# Editing a minibinder against a putative ATP-dependent zinc protease domain-containing protein

Target sequence: MKLIGRAEKISFLNWEIEDLPAKIDTGAYTSAIHCKHIKEKDGVLEFILLCPKTEKYNNKLLQTNKYQVKSIRSSNGKKQKRYVVSTSVVFFDKKYKIKLSLSDRGKMTYPVLIGRKFLNKKFIVDVSQKNIASKEK

Starting binder: QELPKLIIYKIDNGDGTYDVKYYFLYPDEDDDGKPVFVFHAKSKKEFDAYLQEVIQKYKNDYEIIIRQ

Computed backbone of the complex, before any changes:
């Protein structure tokens, strides 16, 4: 298994995003990415990754017909939908497939959270370090 | 060895507007249901300019494939 820090840089080959800061979040099962815009209609999911405050934000619309839907209860008792998409990332100069929940709420420092589903049997986390697996550009 | 591909769809909407849709395909990936970038152009001039911009940005790193 490979050693990684509490935060790493990660690239999304299919989404035109390189060296994006990601928090390694062992408290979460499913990984997540912040999206400014998430809409589903007639089996097509559209989204815009990140938000304008994020350095790597490009304001480009993405559409897909391949996604998973989860229903969750909000704090007010109403059902909310959460969408999960798959993509490829580069991490430690290797390609990995990852499933990401699209979130309309994100952290200012880390627009991506990497959960246990991705980490399992592949990585060991050293919380004293950051950015072991990637180069800054 | 094999360059990754940039697949571009040129769409004439029939009402004076056009769409450019594109996505990336790496050698070990399935070409099925991938999210696509979508740009809606309100004129032929805007469409041609955007299409050229996408091609020029990626031509050195990707095999460009244009489809209808």
């Amino acid at each position: 298994m490979k050693l990684i820090g509490r935060a790493e840089k990660i690239s999304f080959l299919n989404w035109e995003i390189e060296d994006l800061p990601a928090k390694i979040d062992t408290g979460a099962y499913t990984s997540a990415i912040h999206c400014k815009h998430i809409k589903e209609k007639d089996g097509v999911l559209e989204f815009i990754l990140l938000c304008p405050k994020t350095e790597k934000y490009n304001n480009k619309l993405l559409q897909t017909n391949k996604y998973q839907v989860k229903s969750i209860r909000s704090s007010n008792g109403k059902k909310q939908k959460r969408y999960v998409v798959s993509t490829s990332v580069v991490f430690f100069d290797k390609k990995y497939k990852i499933k990401l929940s699209l979130s309309d709420r994100g952290k200012m420092t880390y627009p991506v959270l990497i959960g246990r589903k991705f980490l399992n049997k592949k990585f060991i986390v050293d919380v004293s370090q950051k950015n072991i697996a990637s180069k800054e550009k | 060895q094999e360059l990754p591909k940039l697949i571009i769809y040129k769409i004439d909407n029939g009402d004076g507007t056009y769409d450019v849709k594109y996505y990336f395909l790496y050698p070990d990936e399935d070409d099925d249901g991938k999210p696509v970038f979508v740009f809606h152009a309100k004129s032929k001039k805007e469409f041609d300019a955007y299409l050229q911009e996408v091609i020029q940005k990626y031509k050195n790193d990707y095999e460009i494939i244009i489809r209808q």

All structures and binding outcomes here are computed, and none has been tested by experiment.

## Design 1

Before the binder edit Tyr22 to Ile goes on the order sheet, is it predicted to hurt binding?

Result: Yes, predicted binding suffers. From strand 2, Tyr22 hydrogen-bonds to the target's Glu16 and Lys60. Isoleucine is shorter and has no hydroxyl, which may be why the variant cannot be placed reliably. The starting binder remains the running best.

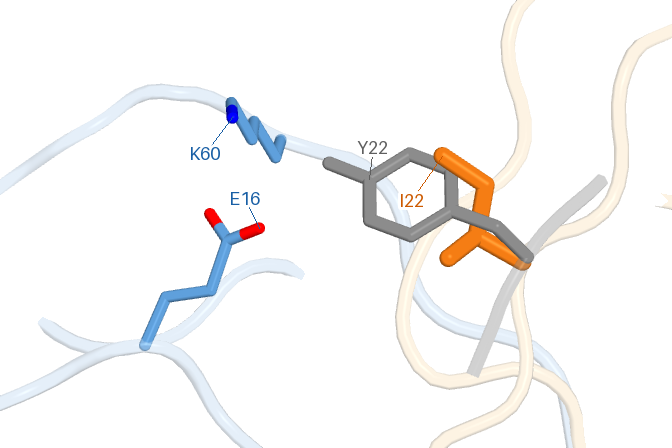
Tyr22 to Ile, overlaid on the earlier pose near target Glu16 and Lys60, with the old side chain gray, the new one orange and target residues blue. These views use one predicted model apiece and draw its polar contacts as dashes; the text goes by what most predictions agree on, which may be fewer bonds.

## Design 2

Would Pro35 to Ile make a stronger or a weaker candidate?

Result: Much stronger, by prediction. In the loop before strand 3, proline rests against the target's Phe47 and Thr64. Isoleucine keeps these and also reaches target Trp15, Leu62 and Val85, apparently filling a hydrophobic pocket more completely. This becomes the running best.

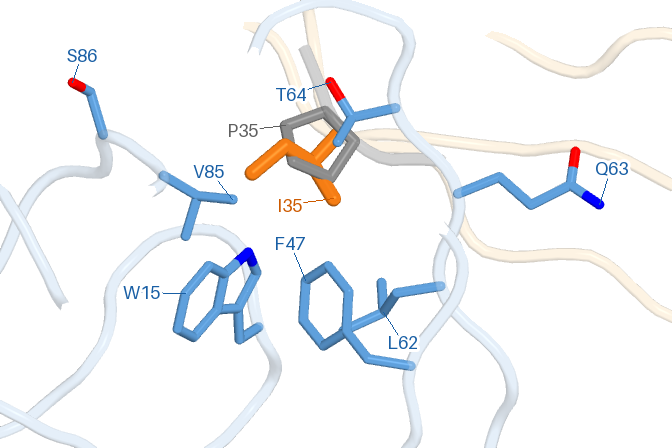
Pro35 to Ile among target Trp15, Phe47, Leu62, Thr64 and Val85.

## Design 3

What does Phe24 to Gly do to predicted affinity?

Result: It lowers it sharply. The strand 2 ring lies against the target's Asn14 and Glu16, whereas glycine only grazes Asn14. Losing that cover probably hurts, and glycine may also loosen the strand. The edit is dropped.

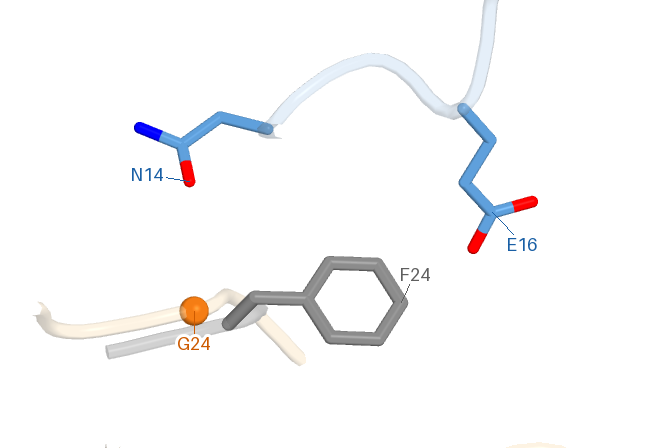
Phe24 to Gly beside target Asn14 and Glu16.

## Design 4

How does Asp28 to Asn alter modelled recognition of the target?

Result: Recognition is about the same. The loop aspartate forms a salt bridge with the target's Lys95, while neutral asparagine finds no lasting partner. That bridge seems dispensable, but the running best keeps Asp28.

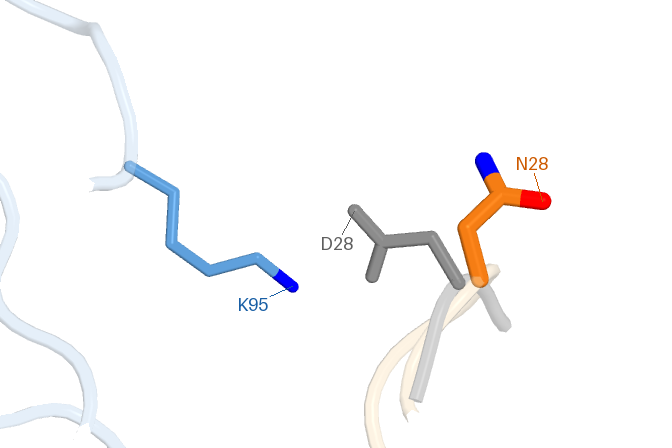
Asp28 to Asn near target Lys95.

## Design 5

Are Gly33 to Phe, Ile35 to Arg, Val36 to Met and Phe37 to Val together expected to hurt binding?

Result: Yes, severely, and they are dropped. In the running best, Ile35 fills its pocket, Val36 pairs with target Gln63, and Phe37 contacts target Trp15, Glu16, Lys60 and Leu62; Gly33 contributes little contact. The variant has no dependable placement. A charge in the pocket and the lost ring are plausible causes, though neither is isolated.

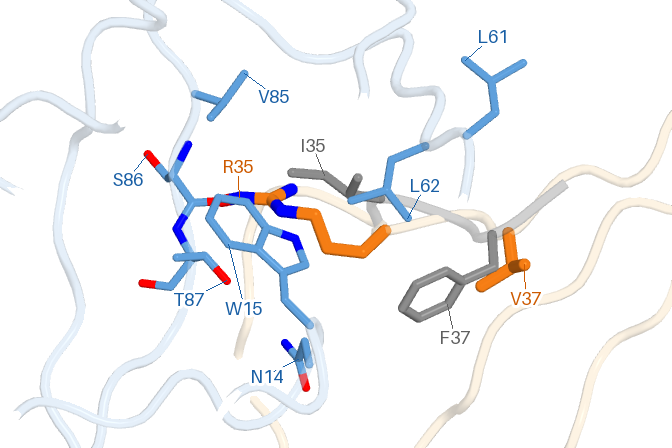
Ile35 to Arg and Phe37 to Val near target Trp15, Leu62 and Val85.

## Design 6

Would Tyr9 to Leu, Ile35 to Ser, Phe37 to Tyr and Lys45 to Glu give a stronger or a weaker candidate?

Result: Far weaker, the prediction says. Binder positions 9 and 45 make no persistent target contact before or after. Ser35 and Tyr37 lose the contacts of their predecessors, and Val36 stops leaning on target Gln63. Making the hydrophobic anchors more polar is the likely trouble, though the blame cannot be divided. Nothing is kept.

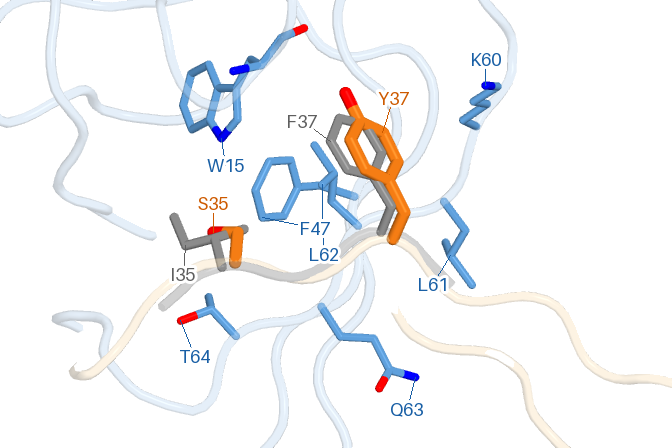
Ile35 to Ser and Phe37 to Tyr near target Trp15, Phe47 and Leu62.

## Design 7

What do Phe24 to Leu, Glu29 to Gln, Lys34 to Leu and Phe37 to Tyr do to predicted affinity?

Result: They lower it greatly and are discarded. No trustworthy complex emerges. The set alters both phenylalanines that meet target Glu16 and removes the charge that Glu29 pairs with target Lys95, while Lys34 has only glancing contacts to lose. No single cause can be identified.

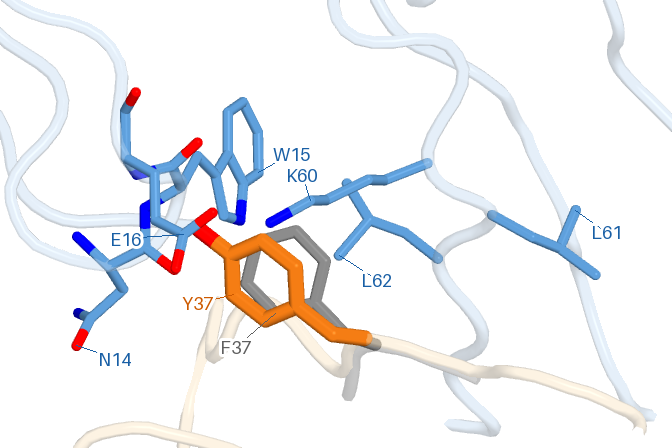
Phe37 to Tyr, overlaid on the earlier pose near target Trp15, Glu16, Lys60 and Leu62.

## Design 8

How does Phe37 to Tyr alone alter modelled recognition?

Result: Recognition worsens greatly. On strand 3, tyrosine gains a hydrogen bond to the backbone of target Trp15 and still meets target Lys60 and Leu62, but loses the ring's snug contact with Trp15 and Glu16. The site seems to accommodate a hydroxyl poorly, even when it finds a partner. Phe37 stays.

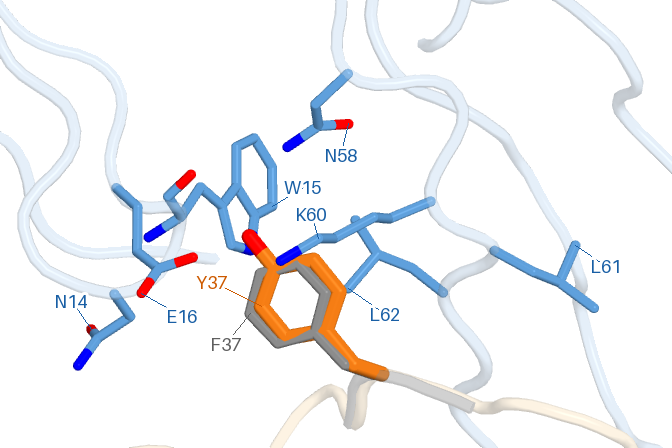
Phe37 to Tyr beside target Trp15, Glu16, Lys60 and Leu62.

## Design 9

Before Val36 to Lys is ordered, is it predicted to hurt binding?

Result: No, it is predicted to help, and this becomes the running best. Lysine preserves the backbone hydrogen bond between strand 3 and the target's Gln63 but gives up valine's side-chain contact there. The contacts do not explain the gain.

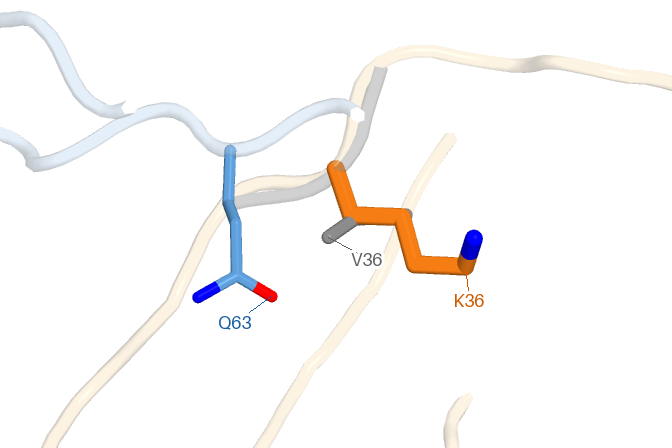
Val36 to Lys next to target Gln63.

## Design 10

Would Tyr22 to Phe, Glu29 to Arg, Lys34 to Arg and Lys36 to Arg make a stronger or a weaker candidate?

Result: Much weaker, by prediction, with no credible binding arrangement. Phe22 lacks the hydroxyl that bonds to target Lys60, and Arg29 replaces an attraction to target Lys95 with a like charge. Either could matter, as could replacing the lysines that bond to target Asn14 and Gln63. All are dropped.

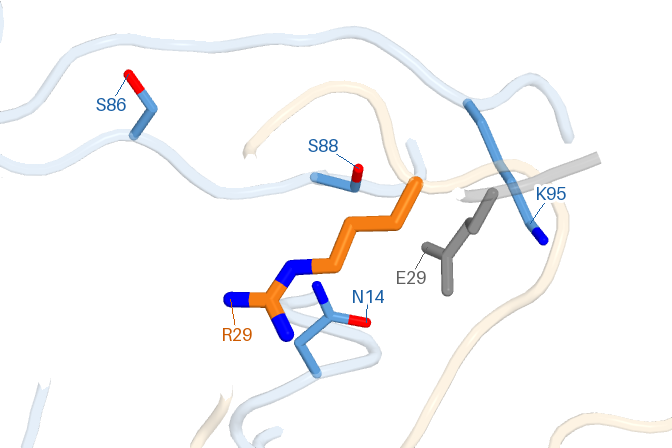
Glu29 to Arg near target Asn14, Ser88 and Lys95.

## Design 11

What does Phe24 to Trp do to predicted affinity?

Result: It lowers it. Tryptophan still covers target Glu16, but the backbone hydrogen bond to target Asn14 disappears, as does the bond from the binder's Tyr22 to target Lys60. The larger ring may push strand 2 out of position. The edit is not kept.

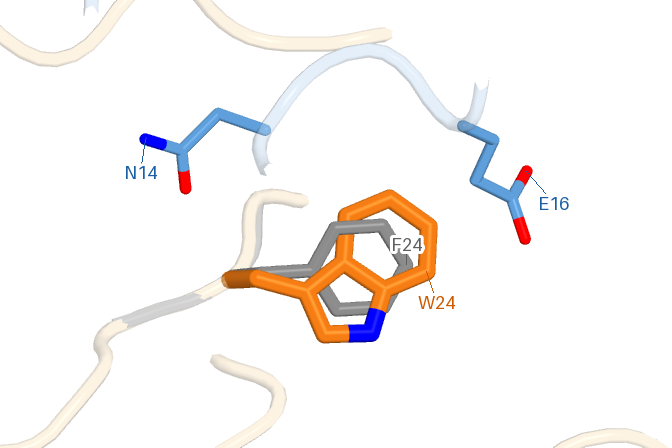
Phe24 to Trp beside target Asn14 and Glu16.

## Design 12

How does Lys34 to Gln alter modelled recognition?

Result: Recognition is essentially unchanged. The loop lysine's hydrogen bond to target Asn14 goes, and glutamine merely brushes target Gln63. Meanwhile the binder's Tyr26 settles against Asn14, perhaps compensating. The running best retains Lys34.

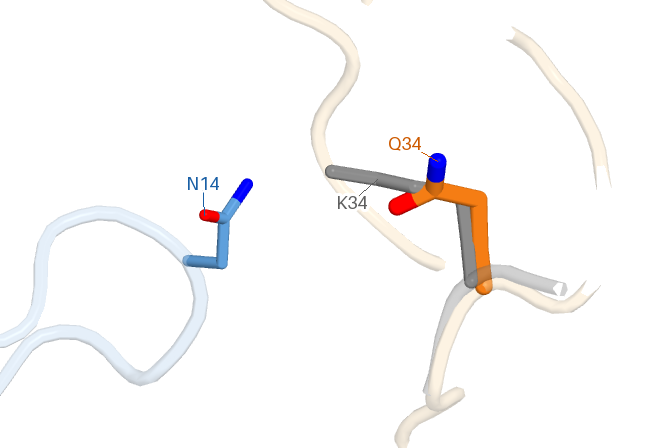
Lys34 to Gln near target Asn14.

## Design 13

Is Val38 to Pro expected to hurt binding?

Result: Yes, badly. Valine's backbone hydrogen-bonds to target Leu61. Proline nestles against target Leu61, Leu62 and Gln63 but loses that bond, and its missing amide hydrogen probably disrupts strand pairing. The binder's Tyr22 also releases target Lys60, and its Glu29 trades target Lys95 for Ser88. Val38 stays.

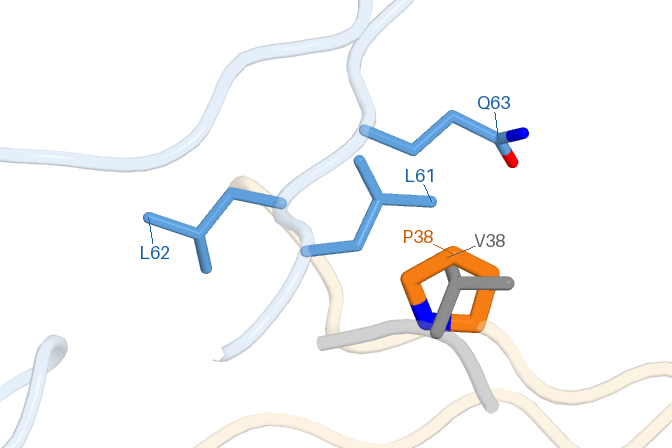
Val38 to Pro along target Leu61, Leu62 and Gln63.

## Design 14

Would Tyr18 to Trp, Phe24 to His, Tyr26 to Phe and Tyr58 to Phe give a stronger or a weaker candidate?

Result: Stronger, the prediction says, and all are carried into the running best. His24 keeps the backbone bond to target Asn14, lies against Asn14 and Glu16, and adds a hydrogen bond to Glu16. In the loop, Phe26 extends from target Leu13 to Asn14. On the helix, Phe58 stays against Glu16 but loses its hydrogen bond. Position 18 remains clear of the target.

The binder's Tyr22 and Phe37 also gain contact with Glu16. A closer fit around that glutamate may explain the improvement, but no edit can claim it alone.

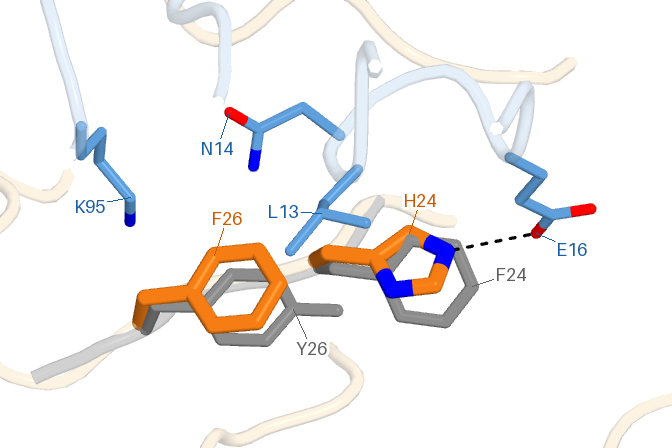
Phe24 to His and Tyr26 to Phe near target Leu13, Asn14 and Glu16.

## Design 15

What do Lys21 to Ile, Tyr22 to Trp, Glu29 to Met and Phe37 to Met do to predicted affinity?

Result: They lower it steeply and are discarded. Trp22 touches target Glu16 without tyrosine's hydrogen bonds, and Met37 loses target Trp15 and Glu16. Met29 swaps polar bonds for simple contact with target Ser88 and Lys95, while position 21 loses only a faint contact. The binder's loop also changes partners: Asp30 gains a salt bridge to target Lys97 as Asp32 loses one to target Lys66. The losses around Glu16 are plausible, though unseparated, causes.

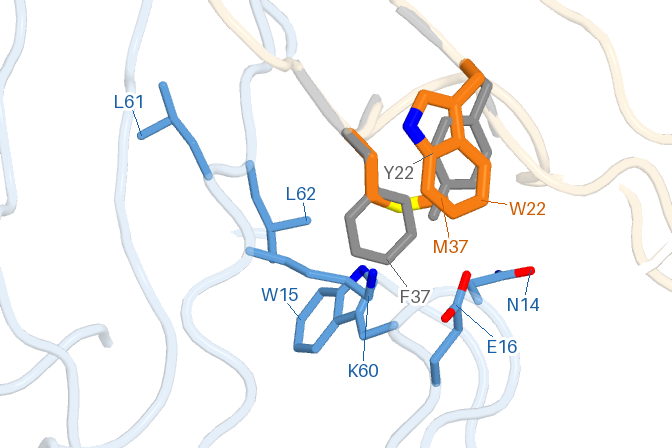
Phe37 to Met and Tyr22 to Trp near target Trp15, Glu16, Lys60 and Leu62.

## Design 16

How does Phe37 to Tyr alter modelled recognition in the present running best?

Result: Recognition worsens. This time tyrosine retains the contacts with target Trp15, Glu16, Lys60 and Leu62 and adds the bond to Trp15's backbone. The contacts alone do not explain the decline, though partly burying a hydroxyl may cost more than the bond repays. Phe37 stays.

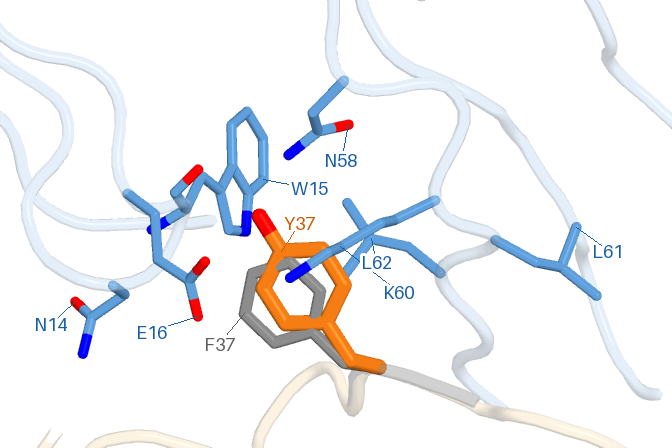
Phe37 to Tyr among target Trp15, Glu16, Lys60 and Leu62.

## Design 17

Before Phe26 to Leu, Asp28 to Pro, Lys36 to Pro and Phe37 to Tyr are ordered together, are they predicted to hurt binding?

Result: Yes, predicted binding suffers heavily, and the binder's position becomes uncertain. Tyr37 is already unfavorable alone, and Pro36 may disturb backbone pairing with target Gln63. The set also removes the ring over target Leu13 and Asn14 and Asp28's bridge to target Lys95. None is kept.

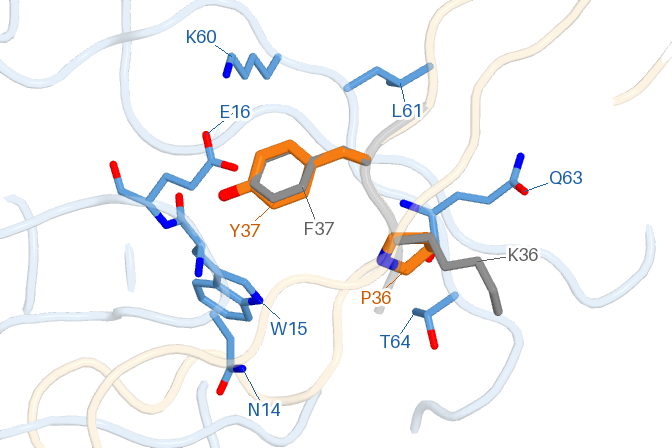
Phe37 to Tyr and Lys36 to Pro, overlaid on the earlier pose near target Trp15, Lys60 and Gln63.

## Design 18

Would Tyr22 to Glu make a stronger or a weaker candidate?

Result: Far weaker, by prediction, with no reliable fit to the target. Tyrosine rests against target Glu16 and hydrogen-bonds to both it and Lys60. Glutamate could attract Lys60, but it lacks the ring and hydroxyl and probably repels Glu16. Tyr22 stays.

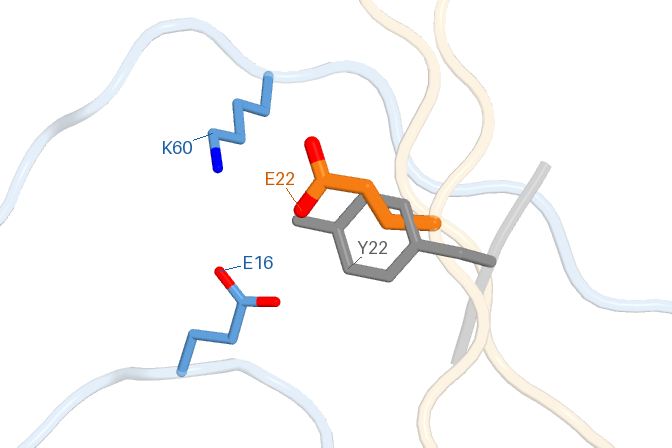
Tyr22 to Glu near target Glu16 and Lys60.

## Design 19

What do Tyr22 to Phe, Phe37 to Tyr, Val38 to Ile and Phe58 to Leu do to predicted affinity?

Result: They lower it greatly and are dropped. The variant cannot be positioned with confidence. Binder positions 22, 37 and 58 all flank target Glu16, so these conservative-looking edits may jointly upset that site. Whether Ile38 preserves the pairing with target Leu61 is unknown.

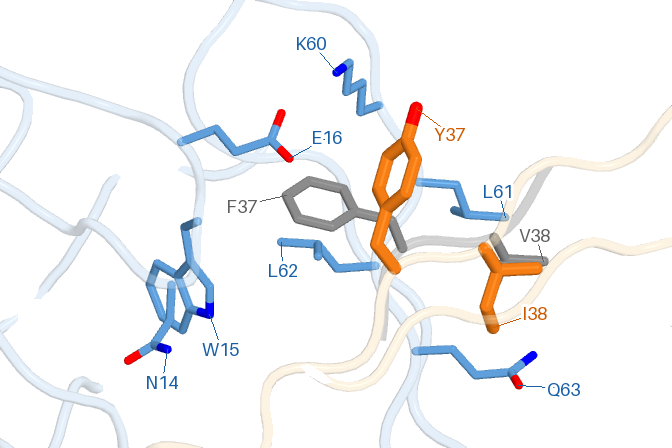
Phe37 to Tyr and Val38 to Ile, overlaid on the earlier pose near target Trp15, Glu16, Leu61 and Gln63.

## The overall best

Design 14 is the overall best, with a confidently modelled interface and far better predicted binding than the start. It carries Pro35 to Ile, Val36 to Lys, Tyr18 to Trp, Phe24 to His, Tyr26 to Phe and Tyr58 to Phe.

Final binder: QELPKLIIYKIDNGDGTWDVKYYHLFPDEDDDGKIKFVFHAKSKKEFDAYLQEVIQKFKNDYEIIIRQ

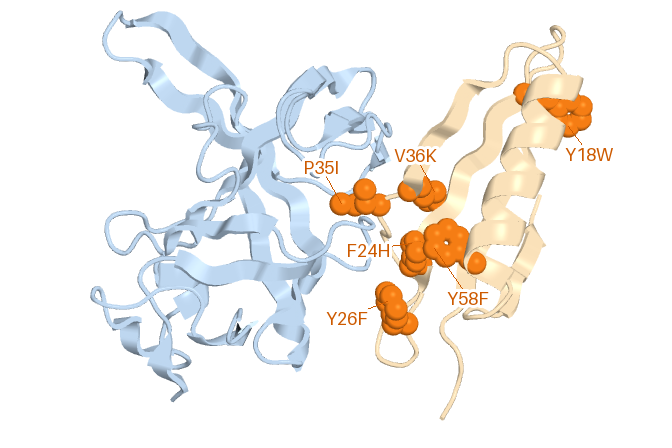
The final complex, with the target pale blue, the binder pale orange and side chains that differ from the start as orange spheres.

## What this target wants from a binder

The predictions favor hydrophobic anchors beside a paired strand. Binder position 35 suits isoleucine, which reaches target Trp15, Phe47, Leu62, Thr64 and Val85. Position 37 suits phenylalanine, and tyrosine fares worse despite its extra hydrogen bond. Positions 36 and 38 need backbones able to pair with target Gln63 and Leu61, with lysine preferred over valine at 36.

Around target Asn14 and Glu16, the predictions favor rings. Position 22 wants tyrosine, whose hydroxyl reaches target Glu16 and Lys60. Position 24 wants a moderately sized ring, either phenylalanine or histidine. His24, Phe26 and Phe58 are favored as part of a set, with their separate contributions unknown.

The binder's acidic loop residues meet target Lys95 and Lys66, although the Asp28 bridge seems optional, as does the bond from binder Lys34. The predictions argue against replacing Tyr22 or Phe37, putting glycine or tryptophan at 24, and placing proline in the paired strand. Polar or charged residues at 35 also look unfavorable, though they appear only alongside other edits.